Substitutions in a minibinder against an actinomycete transferase

The binder covered a largely helical patch of S-adenosylmethionine--diacylglycerol 3-amino-3-carboxypropyl transferase from Actinomycetes, where leucines and valines lay beside several arginines. Every structure here was modeled, and every effect on binding should be read as a prediction, not a measurement.

Target sequence: MSRQPEAPPHTVRRTELPGAVDDRLYFAQVREDPELEIAAFAGHGDGPIAVVGSAGCTALSLLAAGATEVVAVDVNRTQNHLVEFKAAAISQLEPATALGLLGGSAMVAAARRSAYAQVRGVLTPGARAYWDAHPQAIASGVLQAGVTERLMRLIARTLRLVHPRRTGRLLALRTLDEQREFYRREWDTVGWRLLFGVLCNRLVLRRTYDERFFAHVENPSYARHFRQVAEHTLTGLDIDGNYFLQLLLTGGYQQARPPYLAGPVPVDRLHLVDGTFTGYLRTRPDASMAGFALSNICEWLSPAEVDELFAEIVRTARPGARLVFRNFVGWTEVPPRWRDAVREDRARGEELMRTDRSLCQRRFAICEVTP

Starting binder sequence: MDDLIRRFLDAVRNDPEMDDDLFLVHSSHILLYARYFEENGTGTPEEIEGLRRAAREGYRAFQERKRRQ

Predicted complex (target, then binder):
Amino acid sequence: MSRQPEAPPHTVRRTELPGAVDDRLYFAQVREDPELEIAAFAGHGDGPIAVVGSAGCTALSLLAAGATEVVAVDVNRTQNHLVEFKAAAISQLEPATALGLLGGSAMVAAARRSAYAQVRGVLTPGARAYWDAHPQAIASGVLQAGVTERLMRLIARTLRLVHPRRTGRLLALRTLDEQREFYRREWDTVGWRLLFGVLCNRLVLRRTYDERFFAHVENPSYARHFRQVAEHTLTGLDIDGNYFLQLLLTGGYQQARPPYLAGPVPVDRLHLVDGTFTGYLRTRPDASMAGFALSNICEWLSPAEVDELFAEIVRTARPGARLVFRNFVGWTEVPPRWRDAVREDRARGEELMRTDRSLCQRRFAICEVTP
Amino acid sequence: MDDLIRRFLDAVRNDPEMDDDLFLVHSSHILLYARYFEENGTGTPEEIEGLRRAAREGYRAFQERKRRQ
Repeated sequence: MSRQPEAPPHTVRRTELPGAVDDRLYFAQVREDPELEIAAFAGHGDGPIAVVGSAGCTALSLLAAGATEVVAVDVNRTQNHLVEFKAAAISQLEPATALGLLGGSAMVAAARRSAYAQVRGVLTPGARAYWDAHPQAIASGVLQAGVTERLMRLIARTLRLVHPRRTGRLLALRTLDEQREFYRREWDTVGWRLLFGVLCNRLVLRRTYDERFFAHVENPSYARHFRQVAEHTLTGLDIDGNYFLQLLLTGGYQQARPPYLAGPVPVDRLHLVDGTFTGYLRTRPDASMAGFALSNICEWLSPAEVDELFAEIVRTARPGARLVFRNFVGWTEVPPRWRDAVREDRARGEELMRTDRSLCQRRFAICEVTP
Repeated sequence: MDDLIRRFLDAVRNDPEMDDDLFLVHSSHILLYARYFEENGTGTPEEIEGLRRAAREGYRAFQERKRRQ
């Protein structure tokens, strides 16, 4: 009704399963580099790929890269309201306006409200009701609205206390040699090293996150892990074009952007599911899925629930289907019962992991399912 | 170190977005610096006490600021 006739459909298909909940918006952006999933699904993108939804970053980026059908699954309806918002913005607006509406670039609140009014008509009724009720999040930019983004802002502001003027110089570095010299001479200070201890402090985590969400990051080995990942990113990967770092330190994007913000996305190929990943797979026929991207959900599941998830992955996979999963702080192995059907290429996963620019990932597993 | 203390106190007093969470993070960082110097035998006793005094002064300034709100 709010769109002109003859426009491609821009309302994404959305299905609700039993057990979906309404909770806080935990992520407006994932800290997972979608180039790894894009590479893993090269040659595997013809058919439906089930993806953990979160903030839609991986799902939309796979579509931008040519995946023919992506199903983004999240039990938290609020996460899928955000994915709808993103899909509406990028499909209905000029790219610069969509970026501004989302909060990836500067835009005054009145302009964001006006841009939202242009896209709200393609939202499903539930998503529209949600966003109509959250005008301040829209005015401030929805990419800043999640619980995780509050922690990122605290990091960035504390880093400016610790390293006045150094963040601008860091972001101006153009070569790995410059990065390694700058890191050694100017960046790797006691203040920088102590930052990771502060961020793993229980009192800080309780004020910004649900205790369950970050319970195991209080361990000193996790602070050391995150410092090592950050060091690898700052000394072993190009900072030029690292939009994860740019967004963290400045709150916005410049020229480099996630794939779903860098070019066209065929949002008509997106299907949103409110429900658990295992619950969605139970609705699918045998041998119906081209691929699976689990993110780190196995870290949140009991061993029995992981076994059940893998049973459904094996049942629903086409022969040769691609499976990827990640670890944030834990370590997930394919359950022994399923190792004949789910074969991990550990060397390839380690190679891909070394290229992840997202500053916080521990493991990327790439597997082939041969039922 | 004097620069860090000055920036900390300035932020506590004058940053329009200073709230409970940001103060906690900033003050925790100051106190971890003091503990680091103490545990590693780096930093003078004056530097260590200066950091701890700054954290106490920051707390008072932050509470006073909250009271005016």

The binder had 69 residues, so all residues numbered 150 or above belong to the target. Its second helix laid L22, L24, V25, H29, Y33 and Y36 along the hydrophobic surface, while D15, E17, D19 and D21 formed salt bridges with target arginines. Each mutant was made from the best design so far, the incumbent, and compared with it.

The first substitution was H to Q at position 26, where the histidine in the second helix rested against target T158 and L161. Predicted binding was enhanced, and this mutant became the incumbent. Glutamine touched the same residues, so the contacts did not explain the gain.

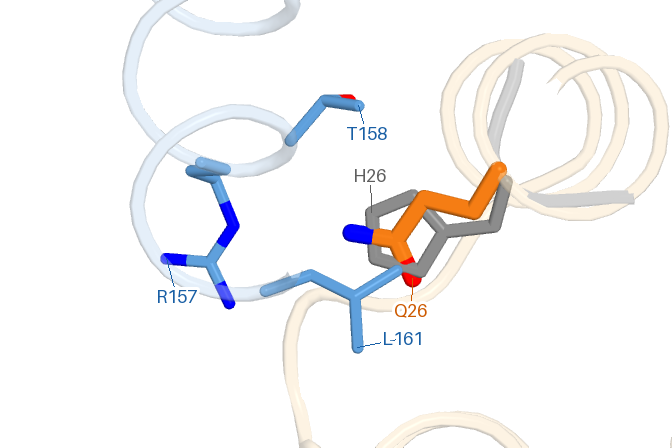
H to Q at position 26, with the old side chain gray, the new one orange, and target R157, T158 and L161 blue. In every panel, a dashed line is a polar contact in that particular model; the text goes by what most predictions agree on, which may be fewer bonds.

Further along that helix, L to A at position 32 shortened a side chain that lay against target V198. With this substitution, affinity was predicted to rise, and it was carried forward. Alanine met L194 instead, while binder V25 and S28 eased away from V198. A smaller residue may have let the helix settle more comfortably.

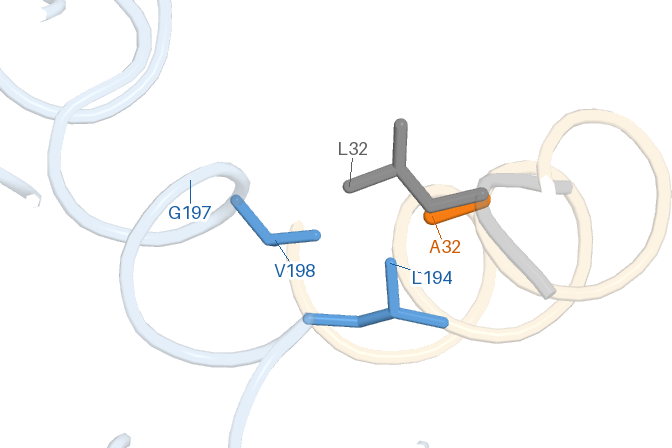
L to A at position 32, with target L194, G197 and V198.

Q to W at position 26 put a large ring where glutamine touched target T158 and L161. The variant's computed affinity was maintained, and the incumbent stayed. Tryptophan added contact with R157 and a hydrogen bond to T158, but binder D21 lost its packing against R150 and R207, possibly offsetting the gain.

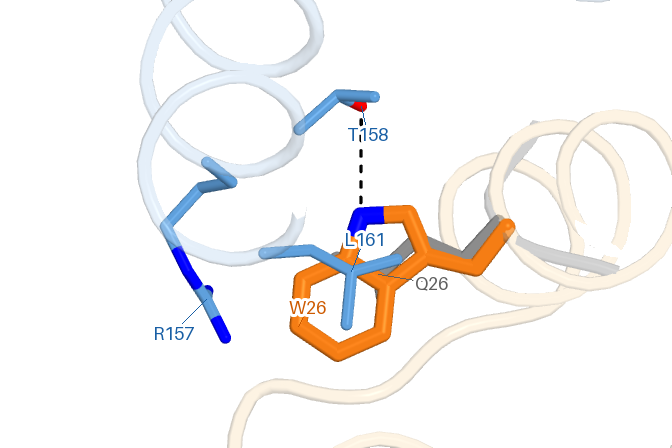
Q to W at position 26, with target R157, T158 and L161.

E to D at position 47 shortened an acidic residue in the third helix that had no lasting contact with the target. The models suggested that engagement would be preserved, and the substitution was not kept. Aspartate also stayed clear of the target, which probably explained the indifference.

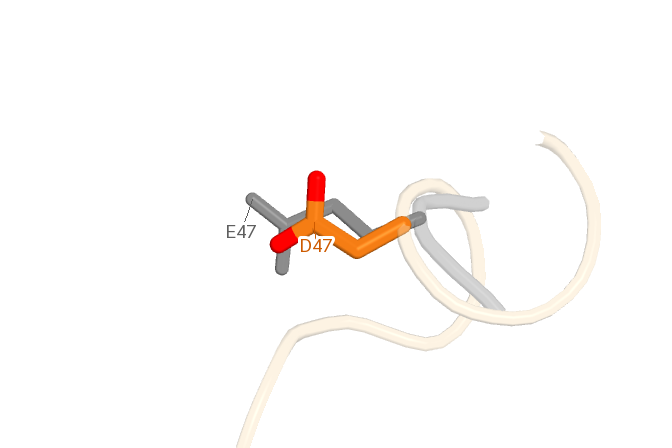
E to D at position 47, with no target residue near enough to draw.

S to D at position 28 placed a charge where serine grazed target V198. This binder was predicted to be comparable to the incumbent, which remained. Aspartate only brushed V198 and N201, suggesting that this peripheral site had room for another polar group but little to offer it.

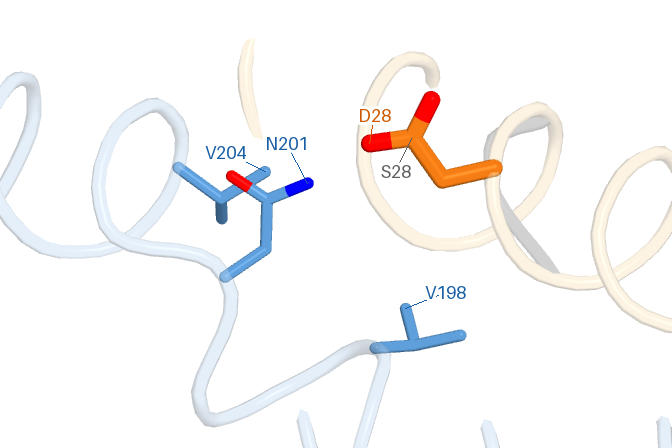
S to D at position 28, with target V198, N201 and V204.

E to D at position 17 shortened a loop residue that lay against target R157 and formed a salt bridge with it. Modeled binding was preserved, and glutamate stayed. Aspartate made both interactions too, so the shorter reach appeared sufficient.

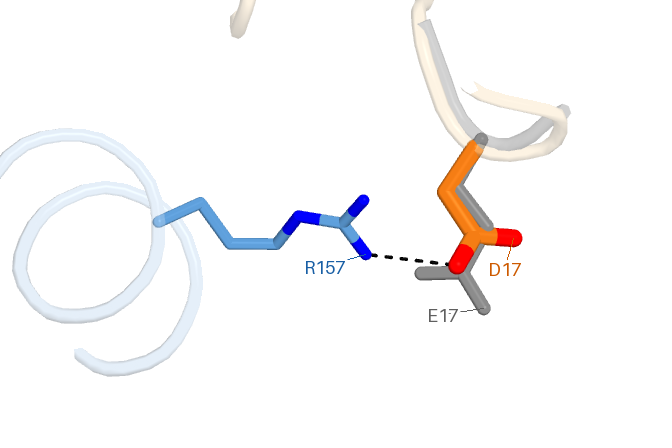
E to D at position 17, with target R157.

R to A at position 60 removed a positive charge from the third helix, where arginine had no stable partner on the target. Affinity was expected to hold steady, and the incumbent was unchanged. Alanine found no partner either, consistent with a position outside the interface.

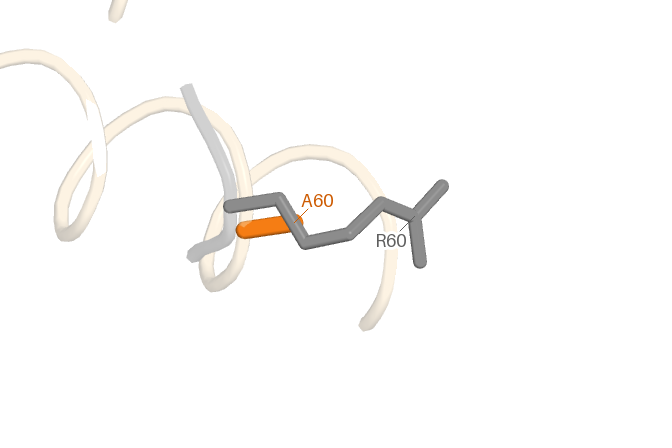
R to A at position 60, with no target residue near enough to draw.

E to K at position 17 reversed the charge of the loop residue paired with target R157. The variant's predicted affinity was maintained, and lysine was not adopted. It still lay against R157 without the salt bridge, while binder D20 gained one with R207, which may have compensated.

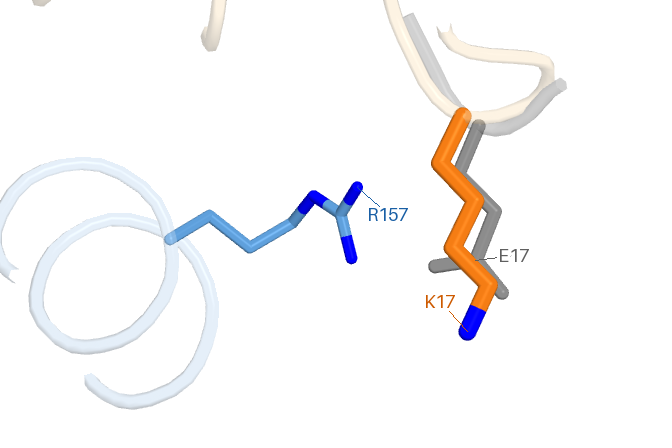
E to K at position 17, with target R157.

H to Y at position 29 enlarged a ring that sat among target V162, G191, L194, L195 and V198 and hydrogen bonded to the G191 backbone. Engagement was predicted to be preserved, so histidine stayed. Tyrosine kept that bond and traded L194 for L161, with mixed gains and losses elsewhere. Its hydroxyl apparently could stand in for the histidine nitrogen.

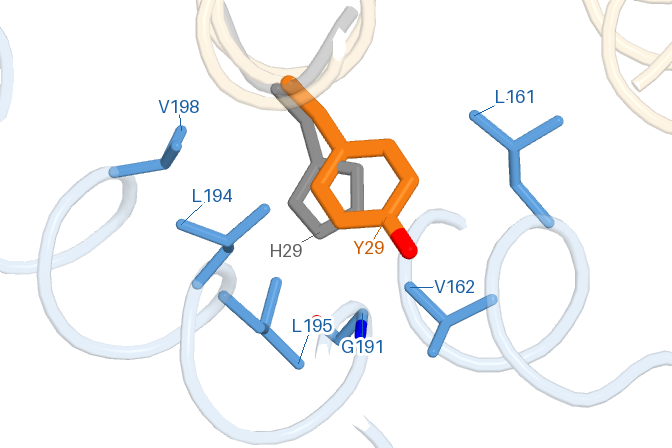
H to Y at position 29, with target L161, V162, G191, L194, L195 and V198.

Y to S at position 33 removed a ring that covered target V190, G191 and L194 and also bonded to the G191 backbone. The resulting binder was computed to be on a par with the incumbent and was set aside. Serine scarcely reached L194, and binder D21 and A32 lost contacts too. These losses left the even outcome unexplained.

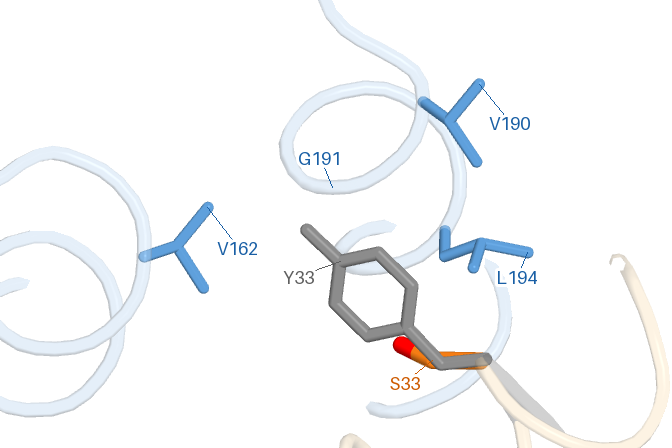
Y to S at position 33, with target V162, V190, G191 and L194.

D to L at position 19 replaced a loop residue that formed a salt bridge with target R150. Predicted binding was enhanced, and the mutant became the incumbent, carrying Q26 and A32 as well. Leucine only skimmed R150, and binder D21 and Q26 lost some packing. However, binder E17 gained salt bridges with R150 and R153 and a backbone hydrogen bond to R150. The benefit was probably indirect, arising from a rearranged loop.

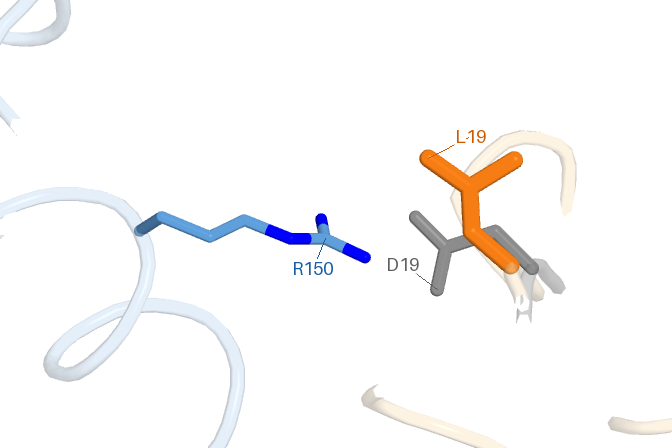
D to L at position 19, with target R150.

Q to W at position 26 was then tried in this background, where glutamine touched target L161 and hydrogen bonded to the R157 backbone. With tryptophan, affinity was predicted to fall, and glutamine stayed. The ring made the same contacts as before, but binder E17 lost its new links to R150 and R153. A previously neutral substitution may have become costly because there was now a better loop arrangement to disturb.

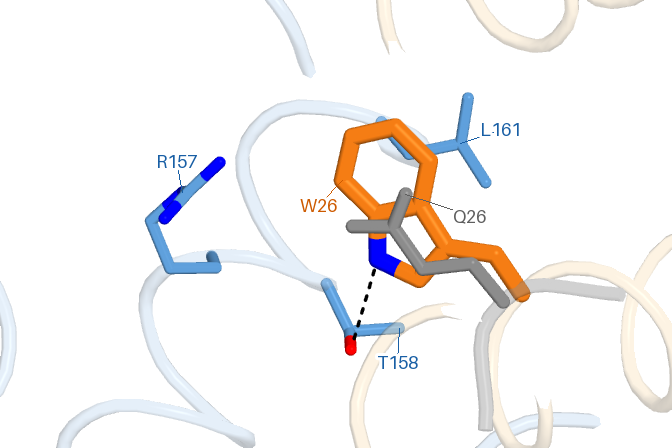
Q to W at position 26, with target R157, T158 and L161.

S to A at position 28 removed the hydroxyl from a residue in glancing contact with target V198 and V204. The variant's predicted affinity decreased sharply, and it was dropped. It could not be placed reliably on the target. Since aspartate had been tolerated in an earlier incumbent, polarity may have mattered here, though the sparse contacts did not explain so large a loss.

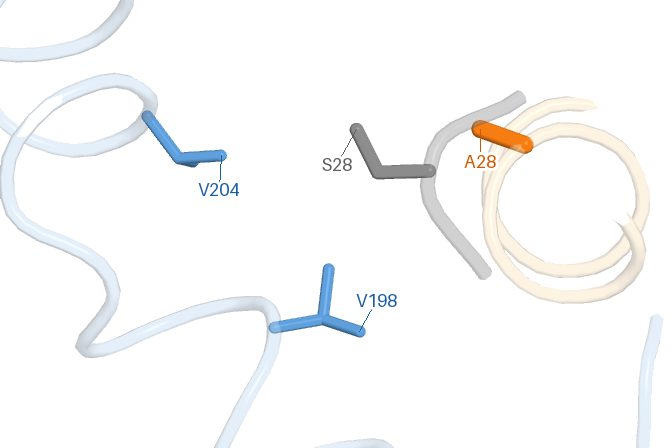
S to A at position 28, with the mutant laid onto the incumbent's pose beside target V198 and V204.

D to L at position 15 replaced a loop residue that leaned on target R157 and formed a salt bridge with it. The models indicated severely impaired engagement, and aspartate was retained. No dependable binding arrangement emerged. This charge pair may have anchored the loop in a way that the one at position 19 had not.

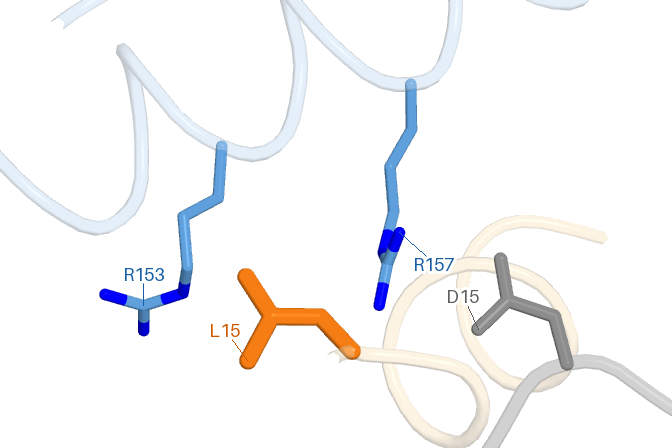
D to L at position 15, with the mutant laid onto the incumbent's pose beside target R153 and R157.

V to A at position 25 trimmed a side chain nestled against target T158 and L199. This binder was predicted to be far weaker than the incumbent and was discarded. It sat differently on the target, with alanine making no persistent contact. The branched valine had probably supplied hydrophobic bulk that seated the helix.

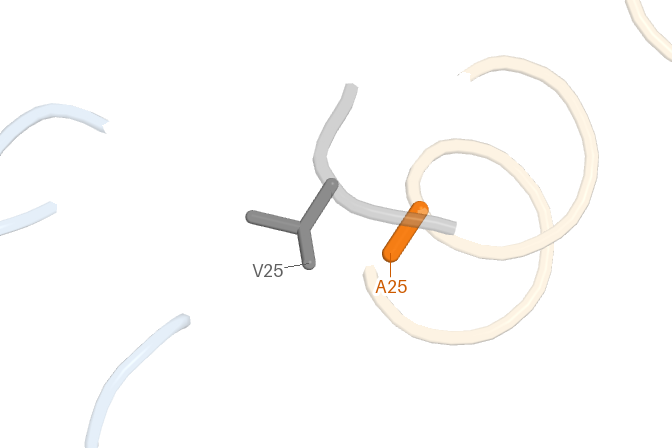
V to A at position 25, with the incumbent laid onto the mutant's pose and no target residue near enough to draw.

H to F at position 29 exchanged the ring that now touched target T158, V162, G191, L195 and V198 and bonded to the G191 backbone. Computed binding was greatly diminished, and histidine stayed. The binder adopted another pose, with phenylalanine against target F226. Histidine and tyrosine can both donate a side-chain hydrogen bond and phenylalanine cannot, so that bond likely helped locate the helix.

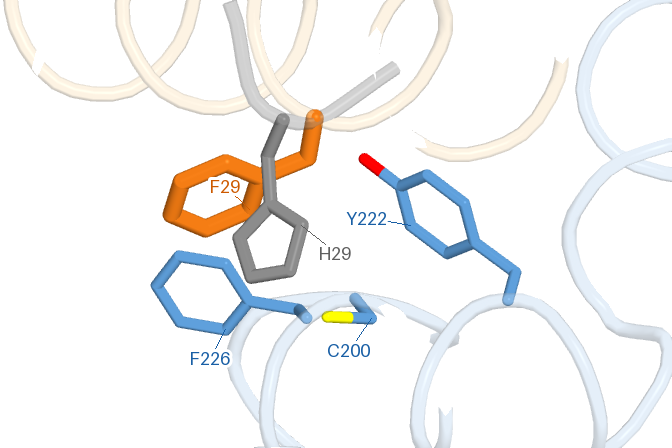
H to F at position 29, with the incumbent laid onto the mutant's pose beside target C200, Y222 and F226.

A to V at position 32 added bulk where alanine met target L194. With valine, affinity was expected to fall steeply, and the incumbent stood. Valine reached V198 as well as L194, but binder H29 lost T158 and binder Y33 lost V162. Like the original leucine, it may have propped the helix away from its best fit, and valine is also less favorable in helices than alanine.

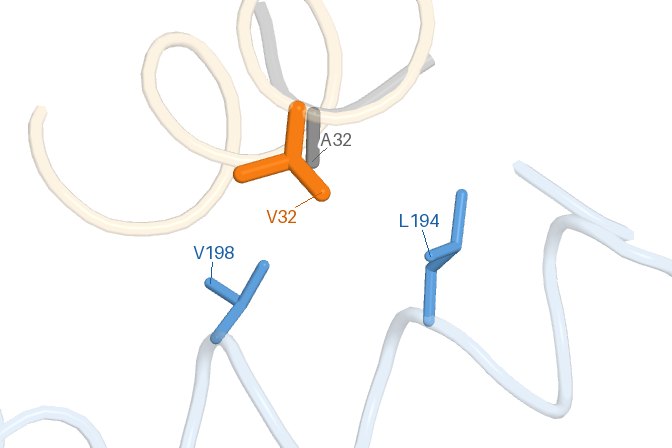
A to V at position 32, with target L194 and V198.

The best design overall combined H to Q at position 26, L to A at position 32 and D to L at position 19. It was predicted to bind far better than the starting design, and its interface was modeled with confidence.

Final binder sequence: MDDLIRRFLDAVRNDPEMLDDLFLVQSSHILAYARYFEENGTGTPEEIEGLRRAAREGYRAFQERKRRQ

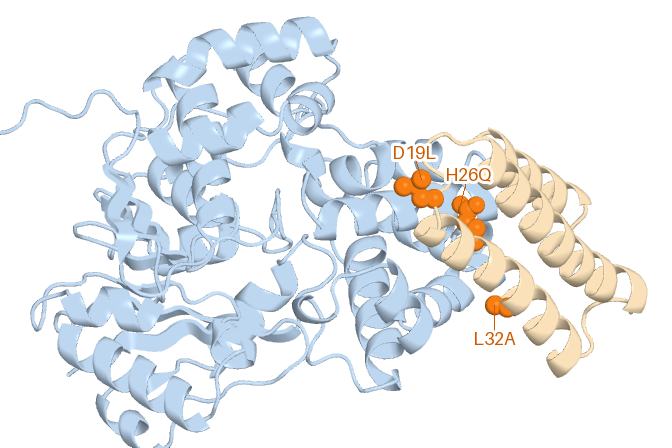
The final complex, with the target pale blue, the binder pale orange and the side chains that differ from the start as orange spheres.

The predictions favored a binder with a closely fitted second helix and an acidic loop facing target R150, R153 and R157. In the loop, that meant keeping D15 and placing leucine at 19. E17 then reached all three arginines, although it had tolerated substitution before L19 arrived. On the helix, the models preferred hydrophobic valine at 25, glutamine at 26, a small polar residue at 28, a ring able to hydrogen bond to target G191 at 29, and compact alanine at 32. Binder positions 33, 47 and 60 were indifferent to the substitutions tried. The changes to avoid, by these predictions, were removing the charge at 15, shrinking 25, stripping the polar group from 28 or 29, enlarging 32, and pairing tryptophan at 26 with leucine at 19.